The target is carboxyvinyl-carboxyphosphonate phosphorylmutase, an enzyme from the Terrabacteria group of bacteria. The site in question mixes small, nonpolar alanines with polar and charged side chains, and facing it is a helical minibinder of 64 residues.

Target sequence: MNATLSEQAVLLRDLHHGARPLVLPNAWDVASARLVEKAGFPVIATSSGAIASSLGYEDTNSMPVEEAFGAVARIAQNVSIPVTADMEGGYHLSPVEFVTRLLDAGAVGCNIEDTDHDAGSGLLPVEQHADWLRAVKDAAAERGIDIVINARLDAMRQTGDEAALFDEALRRAGRYLEAGADCVFPIKMAAEAQIADFVARVNGPVNILGAAAPPLPRLAQLGVARVSFAGTLMSKTYASMTAALADIARASSASV

Starting binder: SEEERRREALAPLVSLLKDMMATGDPEAEEKYKEVMENWKSASADEINAIYDEAFEKFVELNGY

A model of the two together, with the target as the first chain:
């Protein structure tokens, strides 16, 4: 017996405001999602990069949108806890179509990044992206479900002066939270001083990548609200398989 | 203070390289050894440049 999507969205939102960070190991298929649930984590977060890789696509931009949402649906159908889905920049969908597909897949949250995928690596204009996020929240409210938006901030990945890029991340965080985002996720923010400063200045939950970053207890002390892992669990899983295959190959080719 | 800036730059790089090794990057162990052997003779800016390059590779390999 599963909670309704509306109840799941409330639970997911509330978990961004707990005494401890929401820790989200990322899944890419039913098997990995079941392992995450069995380990006692309260939410399944998907990784679009890991999904694309597992389906044989060289990058996420080449994965058809139907397959992206289909993978999320398979995961959501096979777990009893809320699902939040990494949905890139929104796949050029209108806000209404995005929300329809997300909810039909059974997800109640999403990651959305502000990279301009048409321009390769630049950022979308901040107000254009904020308007899109606001329209997504409005469309979800029309369906009676207040989905959780984790707005990924790609400013720190741009070329430029580090202090200026940090300030741009702060500016965008404020605008996206004002537009209705529930959490902000500054990519490439790993230095403790930057994380502490960003958390202190942002009026909302902050997600930090739990790889290439301070350890979880330290991130909790810094006031980080959410920790995710991108595709690193899939990478670690297949690194173990690669090592096992090397051992098998050596045994197979050993001469007498 | 340059020593202090160098150590502050080093901590994120060491964390990144360890995660790259754990996620199967074939060059990460050798890069880690090189960094650990040479970081005292590098500036904080040079350490940060190594971090920036490695981070983009890490993002590419780990799908985000």
């Amino acid at each position: 017996m599963n909670a309704t999507l509306s109840e799941q969205a409330v639970l997911l939102r509330d978990l961004h405001h707990g005494a401890r960070p929401l820790v989200l190991p990322n899944a890419w298929d039913v098997a990995s999602a079941r392992l995450v649930e069995k380990a006692g984590f309260p939410v399944i977060a998907t990784s679009s990069g890991a999904i694309a890789s597992s389906l044989g696509y060289e990058d996420t931009n080449s994965m058809p949108v139907e397959e992206a949402f289909g993978a999320v649906a398979r995961i959501a159908q096979n777990v009893s806890i809320p699902v939040t889905a990494d949905m890139e920049g929104g796949y050029h969908l209108s806000p209404v179509e995005f929300v329809t597909r997300l909810l039909d897949a059974g997800a109640v949250g999403c990651n959305i990044e502000d990279t301009d995928h048409d321009a390769g690596s630049g950022l979308l204009p901040v107000e254009q992206h904020a308007d899109w996020l606001r329209a997504v929240k409005d469309a979800a409210a029309e369906r009676g479900i207040d989905i959780v938006i984790n707005a990924r901030l790609d400013a720190m990945r741009q070329t430029g002066d580090e202090a200026a890029l940090f300030d741009e991340a702060l500016r965008r965080a404020g605008r996206y939270l004002e537009a209705g985002a529930d959490c902000v996720f500054p990519i490439k923010m790993a230095a403790e001083a930057q994380i502490a400063d960003f958390v202190a200045r942002v009026n909302g939950p902050v997600n930090i990548l739990g790889a290439a970053a301070p350890p979880l207890p330290r991130l909790a002390q810094l006031g980080v609200a959410r920790v995710s892992f991108a595709g690193t669990l899939m990478s670690k899983t297949y690194a173990s398989m690669t090592a096992a295959l090397a051992d098998i190959a050596r045994a197979s080719s050993a001469s007498v | 203070s340059e020593e202090e800036r160098r150590r502050e730059a080093l901590a994120p790089l060491v964390s990144l390289l360890k995660d790259m090794m754990a996620t199967g990057d074939p060059e990460a162990e050798e890069k880690y050894k090189e960094v650990m052997e040479n970081w005292k003779s590098a500036s904080a800016d040079e350490i940060n440049a190594i971090y920036d390059e490695a981070f983009e590779k890490f993002v590419e390999l780990n799908g985000y």

The binder's first helix lies along target alanines A190, A191, A211 and A212, while its third helix passes target R157, K188 and T232. Every structure and outcome here is computed rather than measured, so real binding may differ.

## Mutant 1: E8→Q

Binder E8, in the first helix, has no steady contact with the target. With E8→Q, the predicted hold is looser. The mutant has no reliable bound pose, and the contacts don't explain why removing this charge matters.

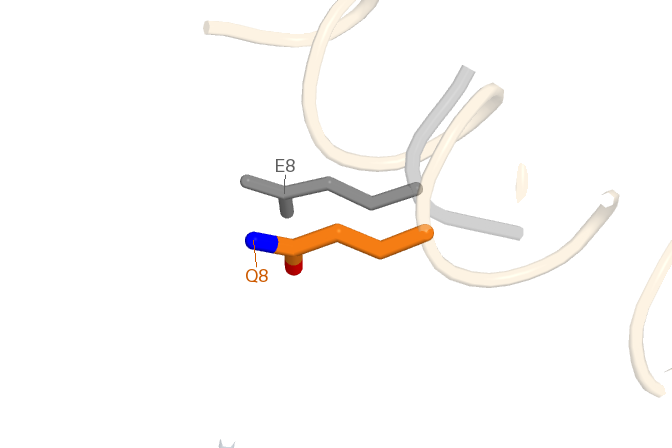
E8→Q, with the old side chain gray and the new one orange; target residues are blue in close-ups, but none is near enough here. Dashes in these pictures mark polar contacts in a single prediction; some don't hold up in repeat predictions, and the text doesn't count them.

## Mutant 2: L16→G and F55→D

Binder L16, in the first helix, rests on target A212, and F55, in the third, lies against target R157 and K188. The predicted binding outlook for L16→G with F55→D is negative. The model cannot place this binder confidently. Both replacements remove nonpolar bulk, so either could be responsible.

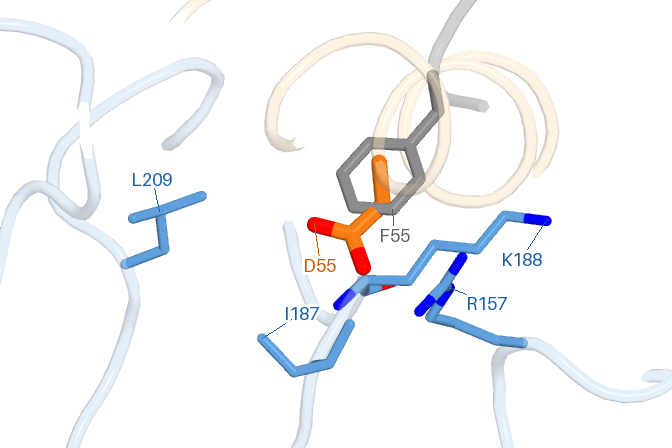
F55→D laid onto the earlier design's pose, with target R157, I187, K188 and L209.

## Mutant 3: L16→R and L61→M

L16→R changes the leucine on target A212, while L61→M changes a third-helix residue that grazes target S235. Compared with the starting design, the mutant shows a predicted loss of affinity. No dependable pose emerges. A long, charged arginine may suit an alanine surface poorly, though the methionine could also contribute.

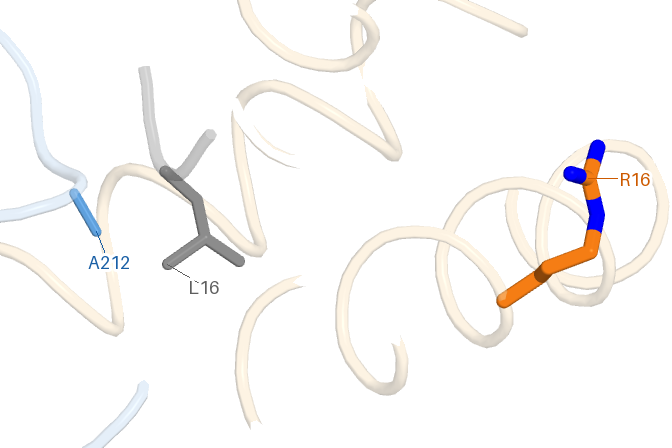
L16→R laid onto the earlier design's pose, beside target A212.

## Mutant 4: F58→Q

Binder F58, in the third helix, sets its ring against target A211 and T232. Modelling F58→Q suggests poorer binding. The binder's placement becomes uncertain, probably because a flexible, polar amide cannot reproduce the ring's broad nonpolar contact.

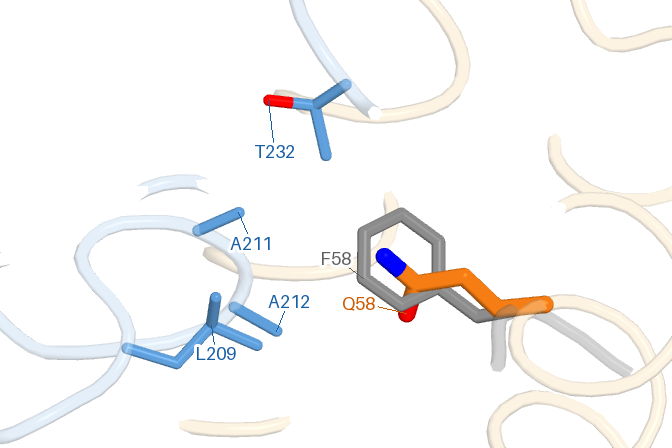
F58→Q laid onto the earlier design's pose, with target L209, A211, A212 and T232.

## Mutant 5: N48→Q and Y64→Q

Binder N48, in the third helix, has no lasting target contact, and the terminal Y64 nestles against target I187, L209 and A230. For N48→Q with Y64→Q, the model expects binding to rise. Both carry forward into the best design so far.

Binder Q48 just reaches target E162, and the backbone of Q64 hydrogen bonds to target S47 and S48. Binder Y51 also gains a hydrogen bond to the backbone of target K188. These bonds may outweigh the lost tyrosine packing, but neither replacement can be credited alone.

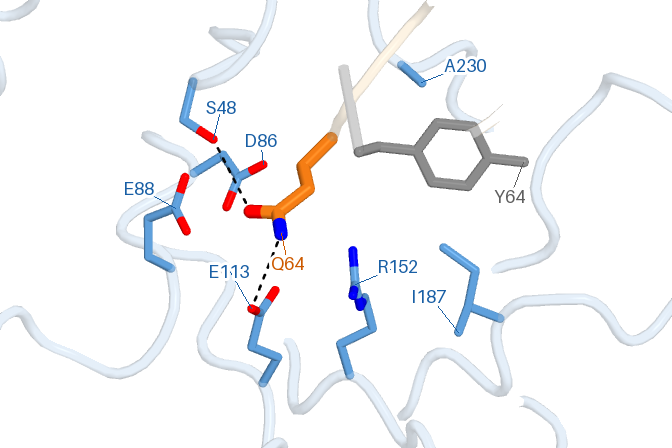
Y64→Q among target S48, D86, E88, E113, R152, I187 and A230.

## Mutant 6: L16→I and F58→Y

Binder L16 still meets target A212, and F58 now covers target L209, A211 and T232. With L16→I and F58→Y, the predicted hold is far looser. The model finds no convincing pose, although both replacements look conservative. Isoleucine branches closer to the backbone and tyrosine adds a hydroxyl, and either might spoil a close fit.

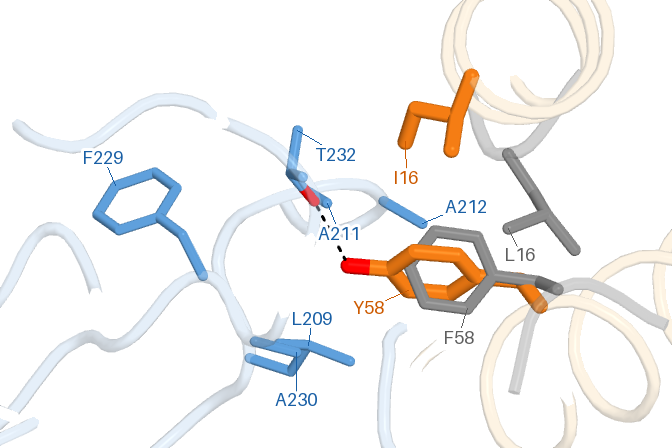
F58→Y and L16→I, with target L209, A211, A212, F229, A230 and T232.

## Mutant 7: F55→I

In the best design so far, binder F55 spans target R157, I187, K188 and L209. The computed binding outlook for F55→I is strongly negative. No trustworthy pose remains. Being nonpolar seems insufficient here: the flat ring probably covers the target's hydrophobic residues and the carbon stems of its arginine and lysine in a way that neither isoleucine nor the earlier aspartate can.

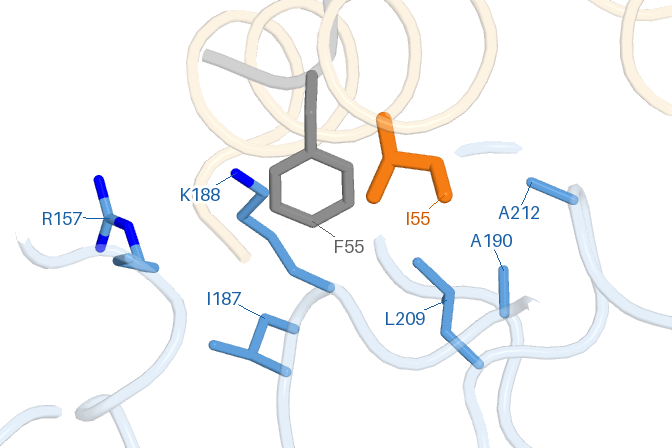
F55→I, with target R157, I187, K188, A190, L209 and A212.

## Mutant 8: S15→I and G24→N

Binder S15, in the first helix, sits against target A212, and G24, in the following loop, brushes target A239. Compared with the best design so far, the binder carrying S15→I and G24→N loses predicted affinity.

I15 touches target A212 and A213, and N24 still skims target A239. However, binder T23 leaves target T232, and binder Q64 loses its backbone bond to target S48. Added bulk at either position may shift the binder.

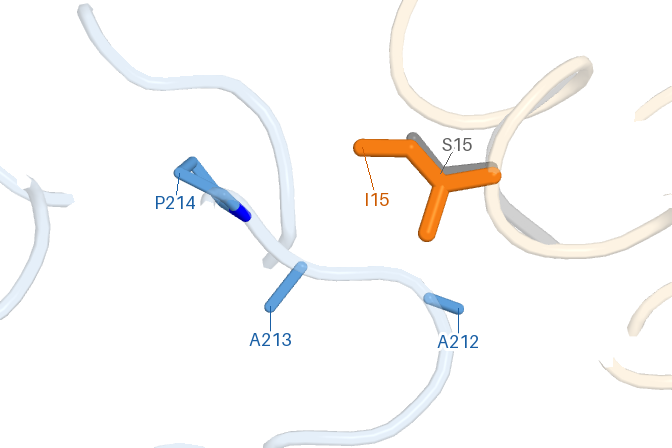
S15→I beside target A212, A213 and P214.

## Mutant 9: G24→V

This time the binder's loop glycine, in glancing contact with target A239, changes alone. Modelling G24→V suggests much poorer binding. The complex no longer has a clear arrangement. The loop may need a backbone shape that is easy for glycine, possible for asparagine and difficult for branched valine.

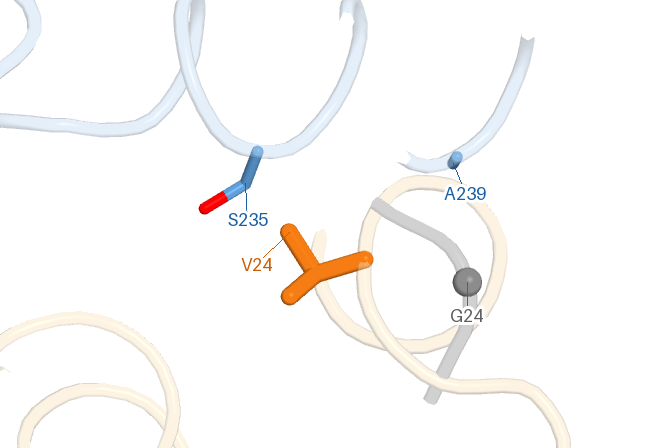
G24→V laid onto the earlier design's pose, with target S235 and A239.

## Mutant 10: D52→S

Binder D52, in the third helix, forms a salt bridge with target K188. For D52→S, the model expects binding to fall. It cannot settle on a pose. Neutral serine cannot balance the lysine's charge, so the lost bridge is the likely cause.

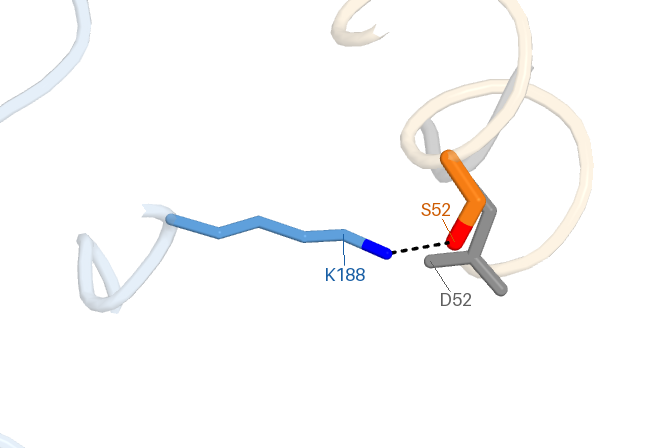
D52→S beside target K188.

## Mutant 11: L16→A and Q48→K

Binder L16 leans on target A212, and Q48 lightly contacts target E162. With L16→A and Q48→K, the predicted hold is much looser. The resulting pose is unreliable. Lysine might in principle pair with the target glutamate, but no benefit shows. Lost leucine packing would fit the other mutants at binder position 16, though each includes a second replacement.

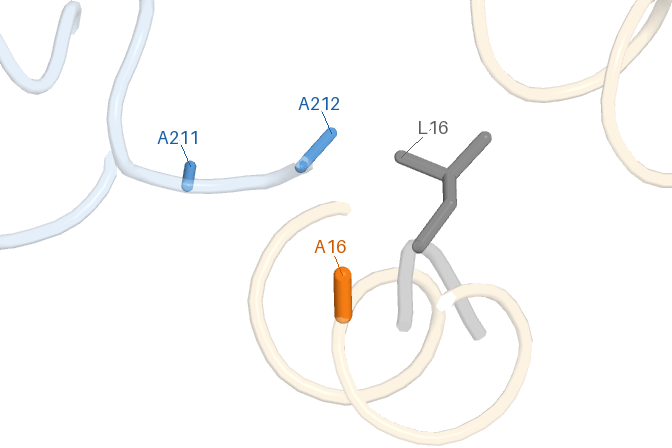
L16→A, with target A211 and A212.

## Mutant 12: T23→Q

Binder T23 ends the first helix, against target T232, S235 and K236. The predicted binding outlook for T23→Q is strongly positive, making this the best design so far.

Q23 keeps target S235 and K236 but releases T232. Binder A22 now meets target K236, and the backbone of binder Q64 trades a hydrogen bond with target S47 for one with S48. Glutamine is more flexible and more at home in a helix than threonine, which may help this end seat, though the modest contact changes don't fully explain so large a gain.

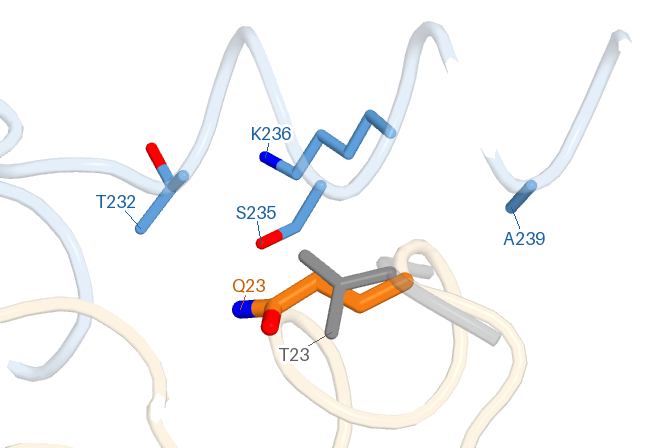
T23→Q, with target T232, S235, K236 and A239.

## Mutant 13: P12→I

Binder P12, in the first helix, rests on target A190 and A191. Against the best design so far, P12→I brings a large loss of predicted affinity.

I12 touches the same alanines, and binder E8 and D19 gain hydrogen bonds to the target backbone. But binder D19 and Q23 both lose target K236, and binder Y51 loses its bond to target K188. Proline's compact, rigid ring may set the helix geometry that these distant contacts need.

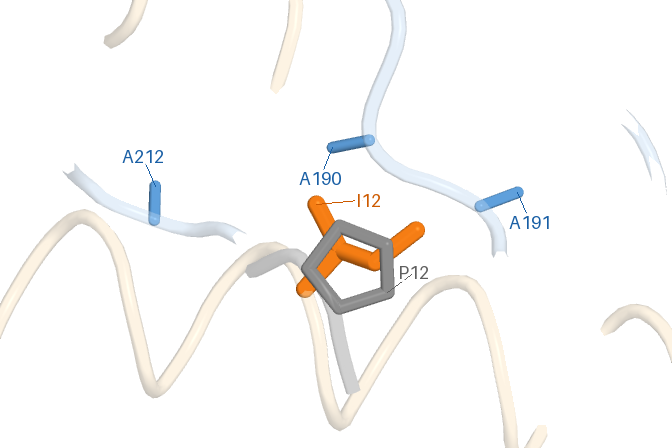
P12→I, with target A190, A191 and A212.

## Mutant 14: D19→E

Binder D19, in the first helix, touches target A211 and forms a salt bridge with target K236. Modelling D19→E suggests better binding, and the replacement is kept.

E19 retains the bridge and now lies against target T232. Binder Q48 settles onto target E162, while binder A22 and Q23 lose their packing against target K236. The extra methylene probably lets the same charge reach the lysine more comfortably.

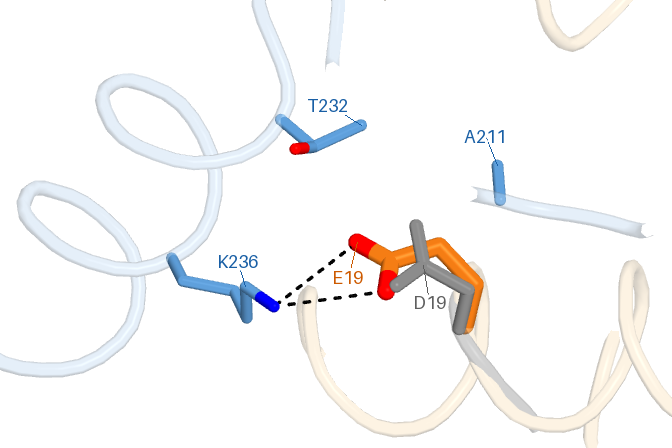
D19→E, with target A211, T232 and K236.

## Mutant 15: E8→Q and S15→T

Binder E8 now grazes target A191, and S15 sits on target A212. For E8→Q with S15→T, the model expects binding to stay about level, and neither is kept.

Q8 hydrogen bonds to the backbone of target E192 and A193, T15 stays on target A212, and binder Q64 picks up target R152. Extra contacts need not bring a net gain, perhaps because polar groups give up bonds to water to form them. E8→Q fares worse in the first mutant, but both its partner replacement and the surrounding design differ here.

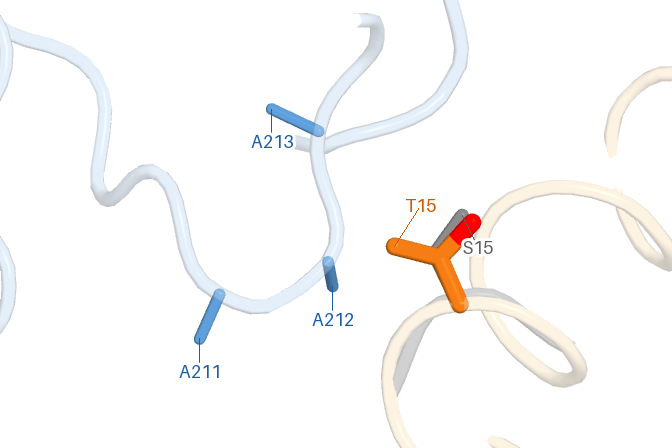
S15→T beside target A211, A212 and A213.

## Mutant 16: E56→Q

Binder E56, in the third helix, makes a salt bridge with target R157. With E56→Q, the predicted hold is far looser. Q56 finds no stable partner, and binder Y51 slips off target A212. Glutamine is nearly the same size as glutamate, which points to charge as the important feature.

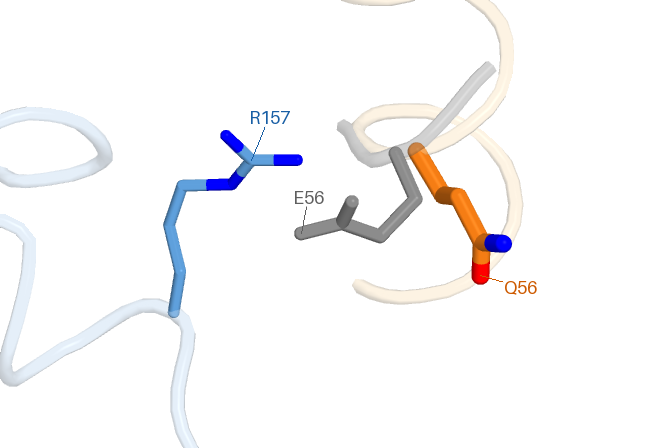
E56→Q beside target R157.

## Mutant 17: Y51→F and V59→E

In the binder's third helix, Y51 lies against target K188 and A212 and hydrogen bonds to that lysine's backbone, while V59 only brushes target R157. Compared with the best design so far, Y51→F with V59→E loses predicted affinity.

F51 keeps the packing but lacks the bonding hydroxyl. E59 forms a salt bridge with target R157, while binder F55 and E56 lose their contacts with it. The new acid appears to compete for an arginine already in use, though the missing hydroxyl may matter too.

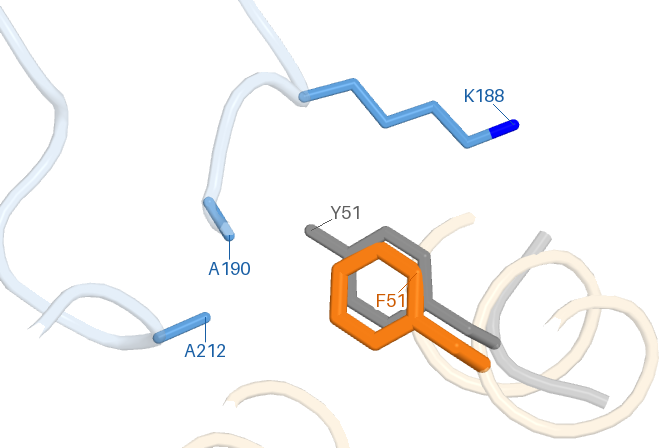
Y51→F, with target K188, A190 and A212.

## What this target wants

The best design overall is mutant 14, carrying D19→E, T23→Q, N48→Q and Y64→Q. Its interface is confidently modelled, and its predicted binding is far better than that of the starting design.

Final binder: SEEERRREALAPLVSLLKEMMAQGDPEAEEKYKEVMENWKSASADEIQAIYDEAFEKFVELNGQ

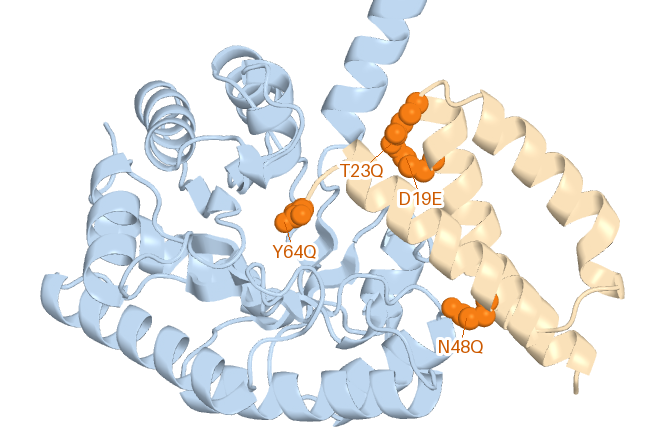
The final complex, with the target pale blue, the binder pale orange and side chains that differ from the start as orange spheres.

On the binder's third helix, the predictions favor aromatic rings flanked by acids. Phenylalanines at 55 and 58 cover the surface around target I187, L209 and A211, while binder D52 and E56 pair with target K188 and R157, respectively. Binder Y51 adds a hydrogen bond to the target backbone, and binder N62, never varied, bonds to target G231 and S235.

On the first helix, they favor proline at 12, a small residue at 15 and probably leucine at 16 against the target's alanines. Further along, they prefer glutamate at 19 for target K236, glutamine at 23 beside target S235, and glycine at 24 in the loop. The binder's glutamines at 48 and 64 are supported only as a pair.

The predictions argue against neutralizing binder D52 or E56, replacing either interface phenylalanine, or putting branched side chains at binder positions 12 or 24. They also suggest caution about adding a second acid near target R157, where a new contact can displace existing ones.